# Interface substitutions in a nanobody designed against a DUF1488 protein

## The starting design and its target

The starting design was a 125-residue nanobody (VHH) that the model could not place reliably on its target, a DUF1488 domain-containing protein from Nitrosomonadales. The target sequence may represent a single domain of that protein.

Target sequence: MNHHRVKRNEFRLGDGAAVSIEYWTDPKTVCVAAFGTDGHQISLAVYQASVDSADAFNPQIQEALIDSLANALEYDLINHPEIHVRKR

Starting design: QVQLVESGGGLVQTGGSLRLSCAASGRSISTYNMGWFRQAPGKEREFVSSIKANGIITFYANSVKGRFTISRDNAKNTVYLQMNSLKAEDTAVYYCAAQVNPDIPLLLESLADYWGQGTQVTVSS

Predicted starting complex, target first:
């Protein structure tokens, strides 16, 4: 399902492929994935974190989760590309 | 040394739900990343979902995102997969997997150190 994805970061992989790290939120979750210039998901997985109901509308907690997941995905794509994709 | 035993598989109609359980014994799984993989007949085993040791960060294959939910209960040494809105293409043997190294997300079967024997899920239309 495509929500209103927000670009968080851009970089190039070791093979030169341009990658956009994008996030979106559901009522109780923060989701992050990586996309190519054609708009297709290139990360094998969607990275997700759940938000407690008490914290669901706390922008500081939401932003921290977005940062944590986006940084983790970027790190994994750069340092462990074999775990994500054979898509080309 | 850890032993993993899956349960909760069965026959269900399209649109139905199942909850898989993976009971671990021999050691605590509290420091392990845990995951679910599945294999349909004639296909390679594929990643479904995994959860980090901290229980907060989860990963989902695009094909199951929004329908499946992974969770863990370290007090019961058990991992769950709640499967909702089941489709015929979800028919497979589902395997529980454990990864000792918590630093790399469990997204590939080659990263798993321990495996269960699997439980059959069949979704009829």
């Amino acid at each position: 399902m495509n929500h209103h994805r927000v670009k968080r970061n851009e970089f190039r992989l070791g093979d030169g492929a341009a990658v956009s790290i994008e996030y979106w939120t559901d009522p109780k979750t923060v989701c992050v994935a990586a996309f190519g210039t054609d708009g297709h998901q290139i990360s094998l997985a969607v990275y997700q974190a759940s938000v407690d109901s008490a914290d669901a509308f706390n922008p500081q907690i939401q932003e921290a989760l977005i940062d944590s997941l986006a940084n983790a995905l970027e790190y994994d794509l750069i340092n462990h590309p074999e775990i994500h994709v054979r898509k080309r | 040394q850890v032993q993993l035993v899956e349960s909760g598989g069965g026959l269900v109609q399209t649109g139905g739900s199942l909850r898989l359980s993976c009971a671990a014994s021999g050691r605590s799984i509290s420091t392990y990343n845990m995951g679910w993989f599945r294999q349909a007949p004639g296909k390679e085993r594929e990643f479904v979902s995994s959860i980090k040791a901290n229980g907060i960060i989860t990963f989902y294959a695009n094909s199951v995102k929004g329908r499946f939910t992974i969770s863990r209960d370290n007090a019961k040494n058990t991992v769950y997969l709640q499967m909702n809105s089941l489709k015929a293409e979800d028919t497979a043997v589902y395997y529980c997997a454990a990864q000792v190294n918590p630093d790399i997300p469990l997204l590939l079967e080659s990263l798993a150190d321990y495996w269960g024997q699997g439980t059959q899920v069949t979704v009829s239309s």

All structures and effects described here were computed, and none was confirmed by experiment. Residues are numbered sequentially along each chain, without an antibody numbering scheme, and belong to the binder unless marked as the target's. Each variant was made from the running best and compared with it.

## Central CDR3 and neighbouring CDR2 contacts

The CDR3 substitutions I104T/P105S produced a large predicted gain and became the running best. The binder now had a defined pose, with T104 against target H80, and S105 resting on target Y47 while hydrogen-bonding to target D76. Serine offers an aspartate the hydrogen-bond donors that proline lacks, which may have helped anchor the loop, although the two substitutions were not tested separately.

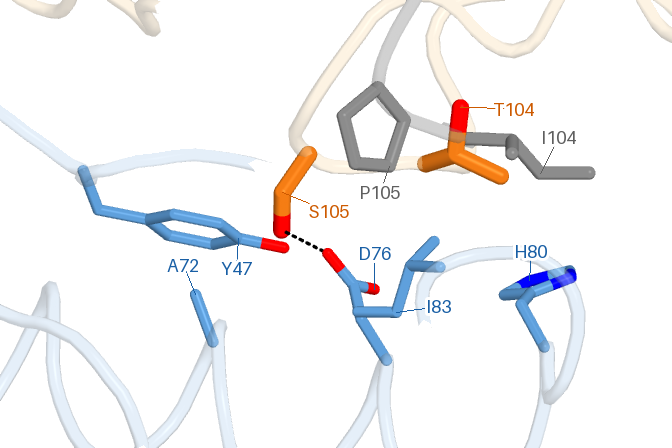
I104T/P105S near target Y47, D76 and H80, with old side chains in gray, new ones in orange and target residues in blue. Throughout, dashed lines are the polar contacts of just the one model drawn; the text counts only contacts that most of the models share.

T58R, in CDR2, scored far below the running best. Arginine kept the backbone hydrogen bond that threonine had made with target Q48, but the nearby one between I56 and target S50 disappeared. Such bonds pair the binder with a target strand, and the long side chain may have disturbed that pairing.

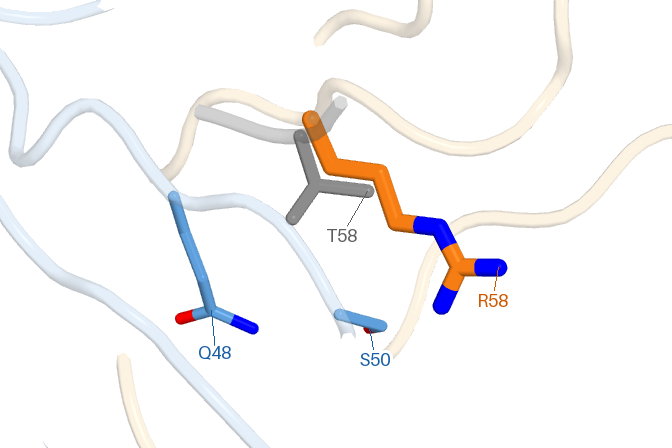
T58R beside target Q48 and S50.

With L106R/L108R in CDR3, predicted affinity fell sharply and the pose became uncertain. L106 had lain against target Y47, and L108 against target H80 and E82. The nearby glutamate might have seemed a partner for arginine, but the result suggested that at least one of these positions needed a nonpolar side chain.

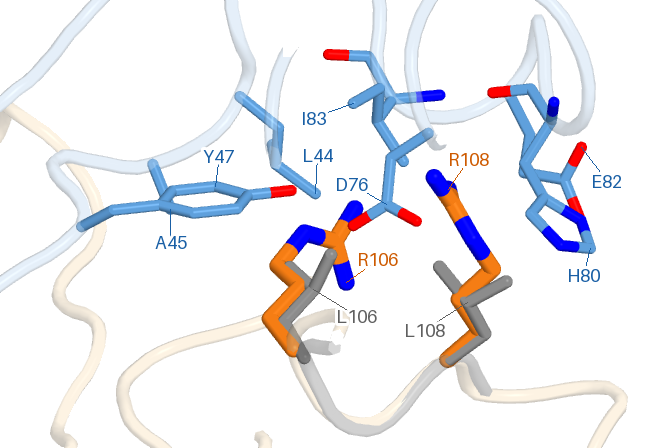
L106R/L108R laid onto the earlier design's pose, near target Y47, H80, E82 and I83.

I56L/S105P, spanning CDR2 and CDR3, brought a large predicted loss. Leucine only grazed the target strand where isoleucine had contacted and hydrogen-bonded to target S50. Proline still touched target D76 but could not donate a hydrogen bond. L107 gained contacts with target A45 and I83, while L106 left target Y47 and L108 left target H80. Both loops were affected, so neither substitution could be blamed alone.

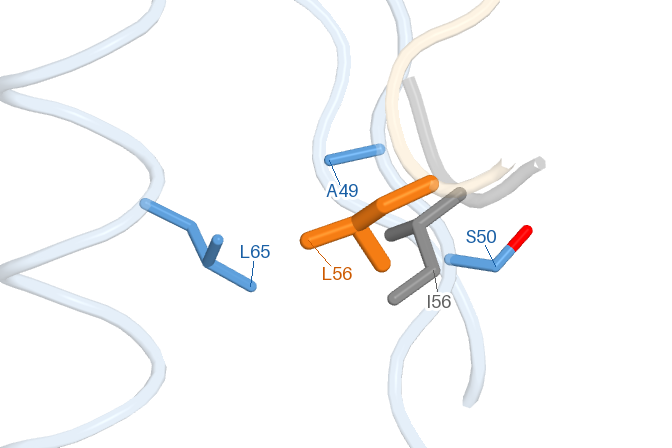
I56L beside target A49 and S50.

L106P made the design far more likely to bind, by the model, and joined I104T/P105S in the running best. Proline retained the leucine's contact with target Y47 and also reached target I83. Further along CDR3, L108 gained contact with target I83 and S110 formed a hydrogen bond to target E82. The ring, nonpolar and restrictive of backbone motion, probably held the loop in a shape suited to this surface.

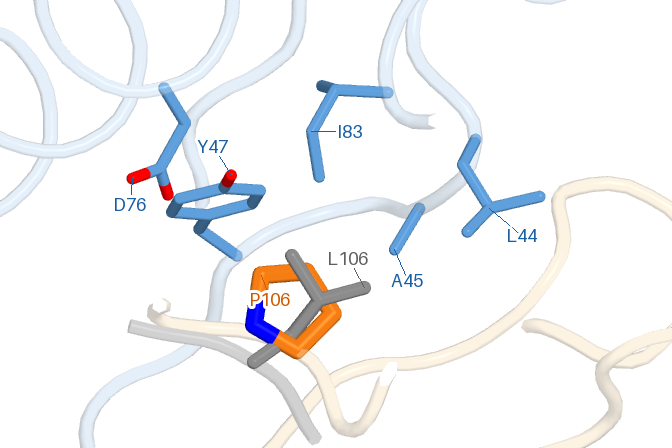
L106P among target L44, A45, Y47, D76 and I83.

P106L/S110R scored clearly below the new running best. The restored leucine touched target Y47 and I83, as proline had, and R110 replaced the serine's hydrogen bond to target E82 with a salt bridge. However, L108 lost its contact with target I83. Any benefit from the charge pair was apparently too small to offset the removal of proline.

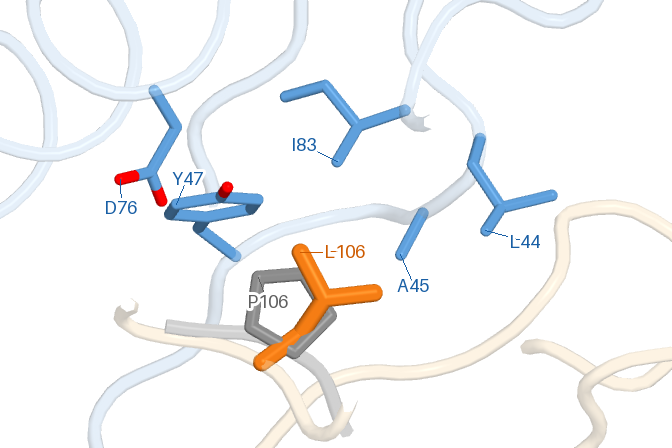
P106L near target Y47, D76 and I83.

## The CDR3 periphery and CDR2 positions 58 and 59

Predicted affinity dropped steeply with T104H/E109Y, and the model no longer settled on a pose. In the running best, T104 only brushed target D76 and E109 only brushed target E82. The loss of such marginal contacts did not explain the result, though either aromatic replacement may have crowded the interface or reshaped CDR3.

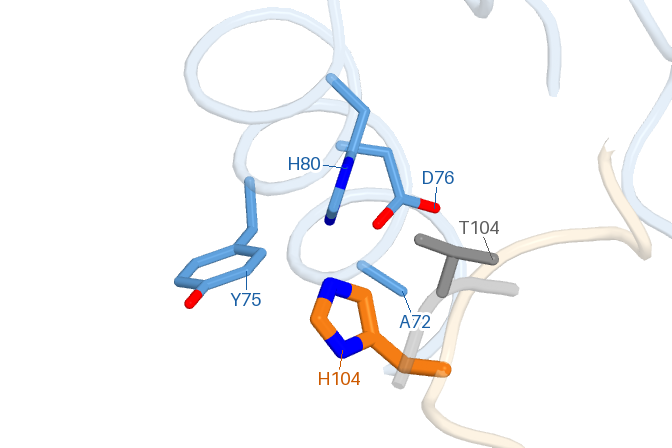
T104H laid onto the earlier design's pose, near target A72, Y75, D76 and H80.

F59L, in CDR2, caused a large predicted loss. Phenylalanine had rested against target Y47, whereas the leucine variant had no dependable placement. Because leucine is also hydrophobic, the size or flat aromatic face of phenylalanine probably mattered beside this tyrosine.

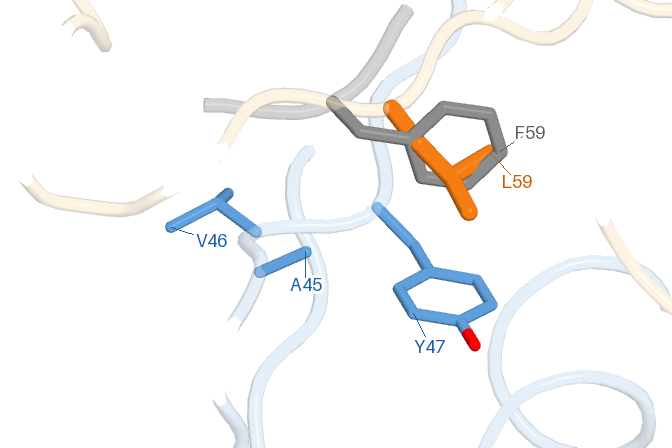
F59L beside target A45, V46 and Y47.

D103T/P106L left the design less likely to bind, by the model. Threonine skimmed target H80 just as aspartate had, and leucine kept the contacts with target Y47 and I83. These contacts did not explain the decline, but it was consistent with the earlier preference for proline at 106.

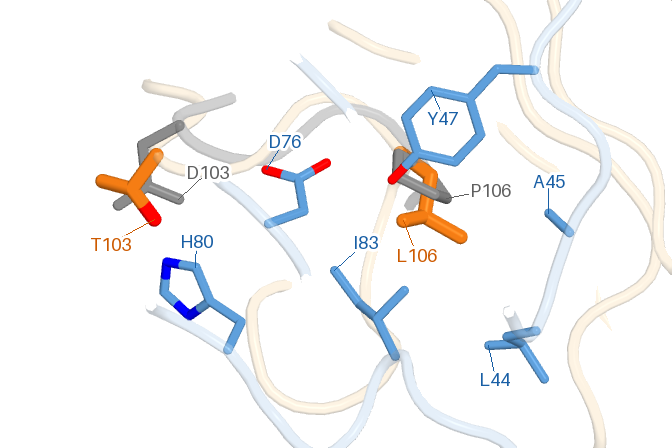
D103T/P106L near target Y47, H80 and I83.

D103L alone scored about level with the running best and was not adopted. Both side chains made only glancing contact with target H80. Exchanging a charge for a hydrophobic group with so little effect suggested a tolerant position, and pointed to P106L as the likelier cause of the preceding loss.

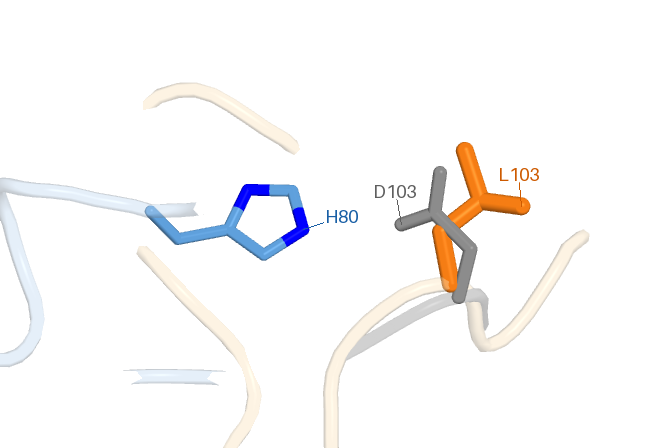
D103L beside target H80.

T58K lowered predicted affinity substantially. The backbone hydrogen bond to target Q48 survived and I56 gained contact with target A49, but framework residue Y60 lost its packing against target Q48. Like arginine, lysine seemed to unsettle neighbouring contacts along the strand, perhaps because it lacks threonine's compact, β-branched shape, which favors an extended backbone.

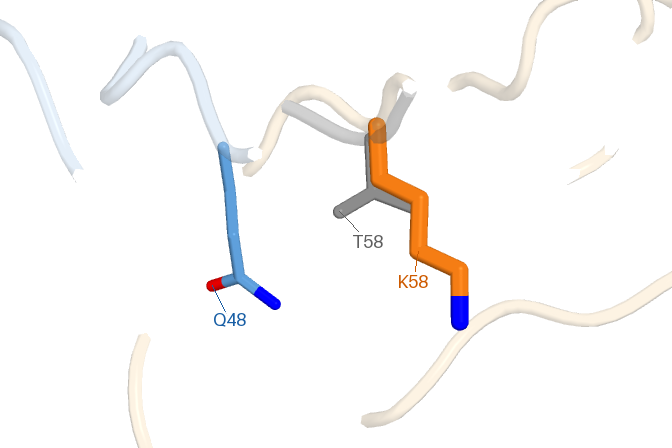
T58K beside target Q48.

## CDR3 position 105 and the CDR2 strand

S105Y scored far below the running best. Serine had hydrogen-bonded to target D76, and with tyrosine the binder's position became uncertain. Tyrosine also carries a hydroxyl, but holds it much farther from the backbone on a bulky ring, so the site probably required a donor on a small side chain.

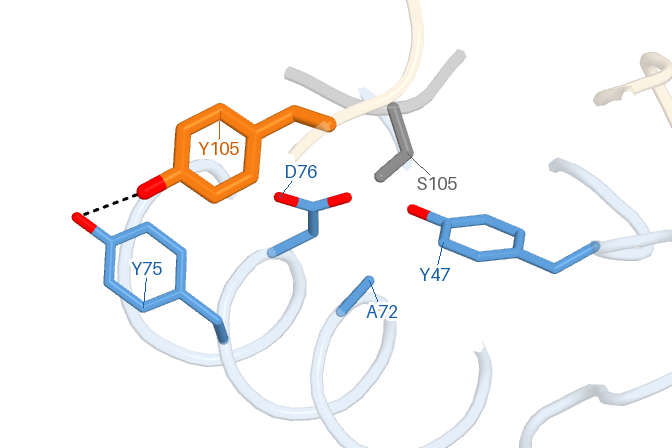
S105Y near target Y47, A72, Y75 and D76.

A large predicted loss followed N54D/S105P. Position 54, in CDR2, made no consistent contact with the target as either residue. Proline lay against target D76 and H80 without the serine's hydrogen bond. L107 moved onto target A45, Y47 and I83, while P106 lost target Y47 and I83 and S110 lost its bond to target E82. A similar shift had accompanied I56L/S105P, which implicated the proline, although an effect of N54D could not be excluded.

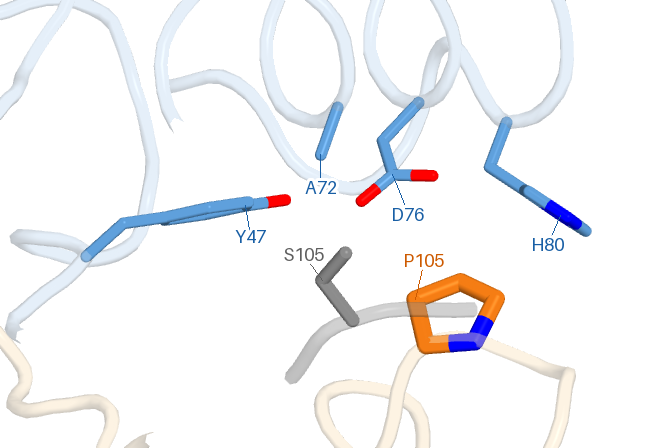
S105P near target Y47, A72, D76 and H80.

With T58Y, the design was much less likely to bind, by the model. Tyrosine preserved the backbone bond to target Q48, spread across target Q48, A49 and S50, and added a hydrogen bond to target S50. Framework residue K65, however, lost its hydrogen bond to target Q48. Once again a larger residue at 58 had cost a contact elsewhere on the strand, and its own new contacts evidently did not compensate.

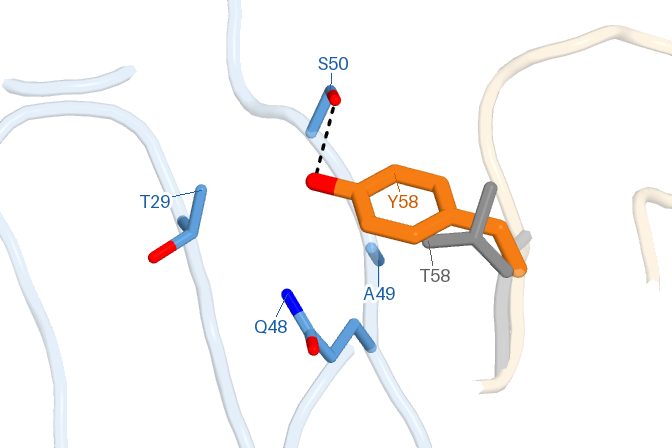
T58Y beside target Q48, A49 and S50.

I56G/S110G reduced predicted affinity by a wide margin. G56 stayed only loosely near the target strand, lacking isoleucine's packing and backbone bond with target S50. G110 made no lasting contact in place of the serine's bond to target E82. Glycine removes the side chain and loosens the backbone, and either effect could have mattered at either site.

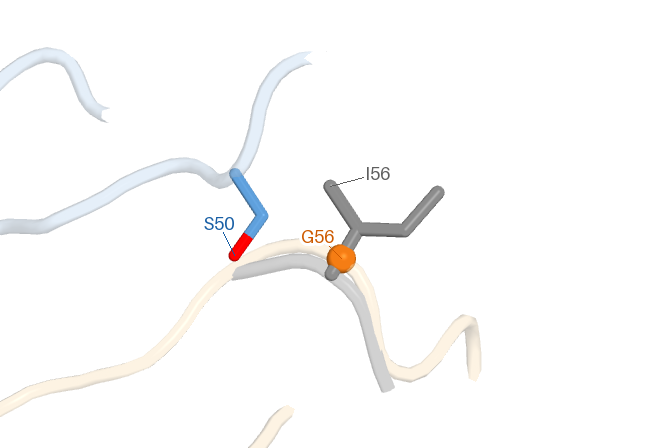
I56G beside target S50.

## CDR3 positions 103 to 108 and CDR2 position 58

L108K produced a large predicted loss and left the binder without a reliable pose. Leucine had sat against target H80, E82 and I83. Together with L106R/L108R, this single substitution suggested that position 108 served mainly for nonpolar packing, which a possible charge pair with target E82 could not replace.

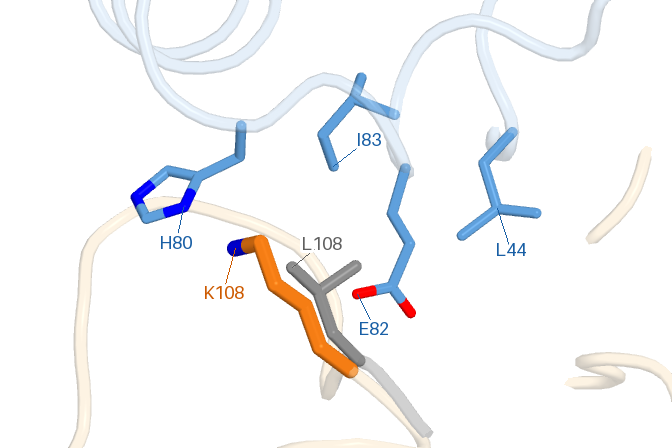
L108K laid onto the earlier design's pose, near target L44, H80, E82 and I83.

T58K/S105M scored far below the running best, and the model could not place it with confidence. T58 had paired with the backbone of target Q48, and S105 had bonded to target D76, which methionine's side chain cannot do. T58K had already caused a large predicted loss alone, so the share due to methionine was unknown.

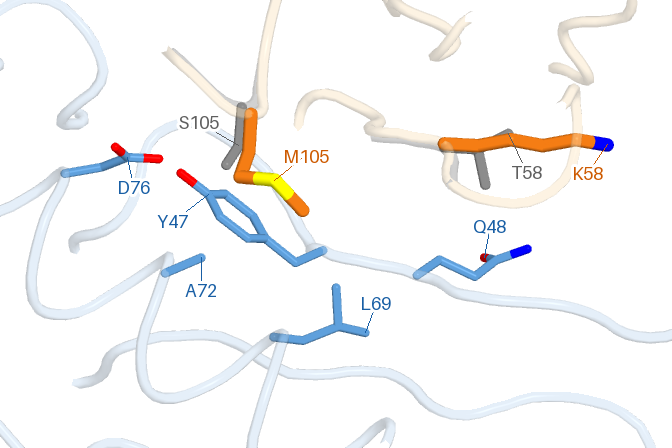
T58K/S105M near target Y47, Q48, A72 and D76.

Predicted affinity fell with D103G/T104I, clearly though not steeply. Glycine gave up the aspartate's faint contact with target H80. Isoleucine, the starting residue at 104, settled against target A72, whereas threonine had brushed target D76. The contacts offered no clear explanation, and either a more flexible backbone at 103 or the missing hydroxyl at 104 could have contributed.

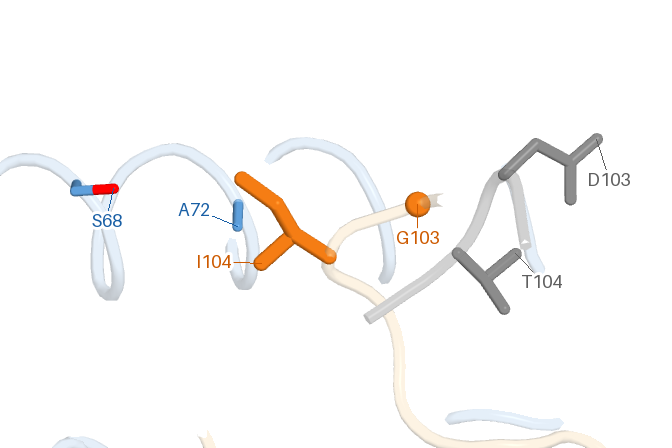
D103G/T104I near target S68 and A72, with the old binder laid onto the new pose.

T58R, now made in the running best containing P106, gave a large predicted loss. Where threonine had held its backbone bond to target Q48, the arginine variant yielded no trustworthy pose. The change in CDR3 had therefore not made this strand position more accommodating.

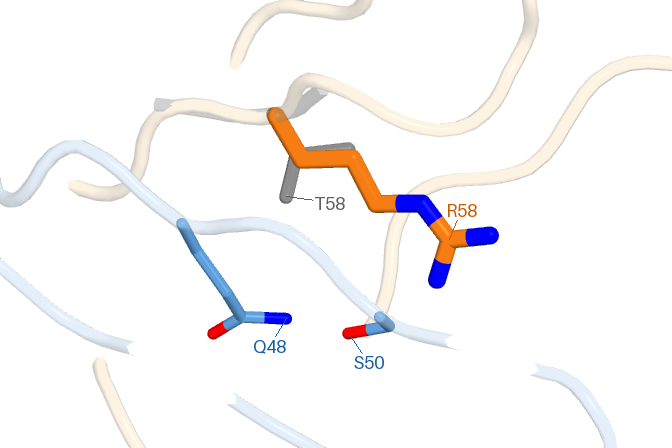
T58R beside target Q48 and S50.

## The complete interface

The best design overall was I104T/P105S/L106P. It scored far above the starting design and had a confidently predicted interface.

Final design: QVQLVESGGGLVQTGGSLRLSCAASGRSISTYNMGWFRQAPGKEREFVSSIKANGIITFYANSVKGRFTISRDNAKNTVYLQMNSLKAEDTAVYYCAAQVNPDTSPLLESLADYWGQGTQVTVSS

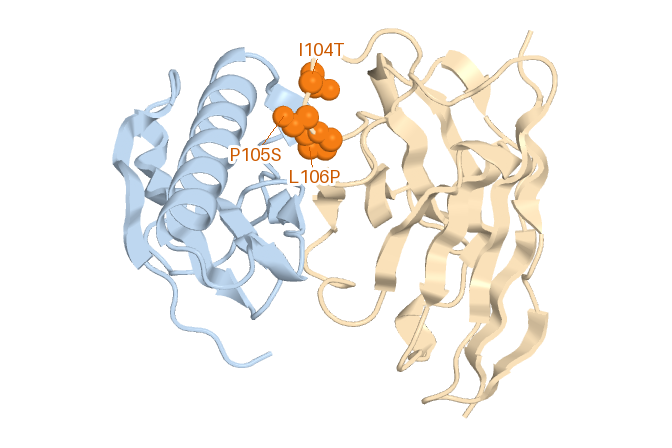
The whole final complex, with the target in pale blue, the binder in pale orange and side chains that differ from the start as orange spheres.

The predictions favored a binder that paired with the target strand running from V46 to S50. I56, T58 and Y60 made backbone hydrogen bonds to target S50, Q48 and V46, respectively, and F59 lay against target Y47. The framework added F47 against target L44 and A45, N62 against target Q41, and K65 against target V46 with a hydrogen bond to target Q48, though no framework position was varied. The preferred side chains were a compact threonine at 58, an aromatic phenylalanine at 59 and, on the evidence of paired substitutions only, isoleucine at 56.

In CDR3, the predictions favored a small hydrogen-bond donor at 105 for target D76, proline at 106 against target Y47 and I83, and a nonpolar leucine at 108 against target H80, E82 and I83. Serine at 110 supplied a hydrogen bond to target E82, and threonine at 104 was retained, but neither effect was isolated. Position 103 tolerated leucine in place of aspartate.

The changes to avoid, by the model, were long or bulky residues at 58, leucine at 59, a bulky residue or probably proline at 105, and positive charge at 108. Added contacts, even a salt bridge, brought no predicted gain in variants that disturbed the contacts along the strand or the seating of CDR3.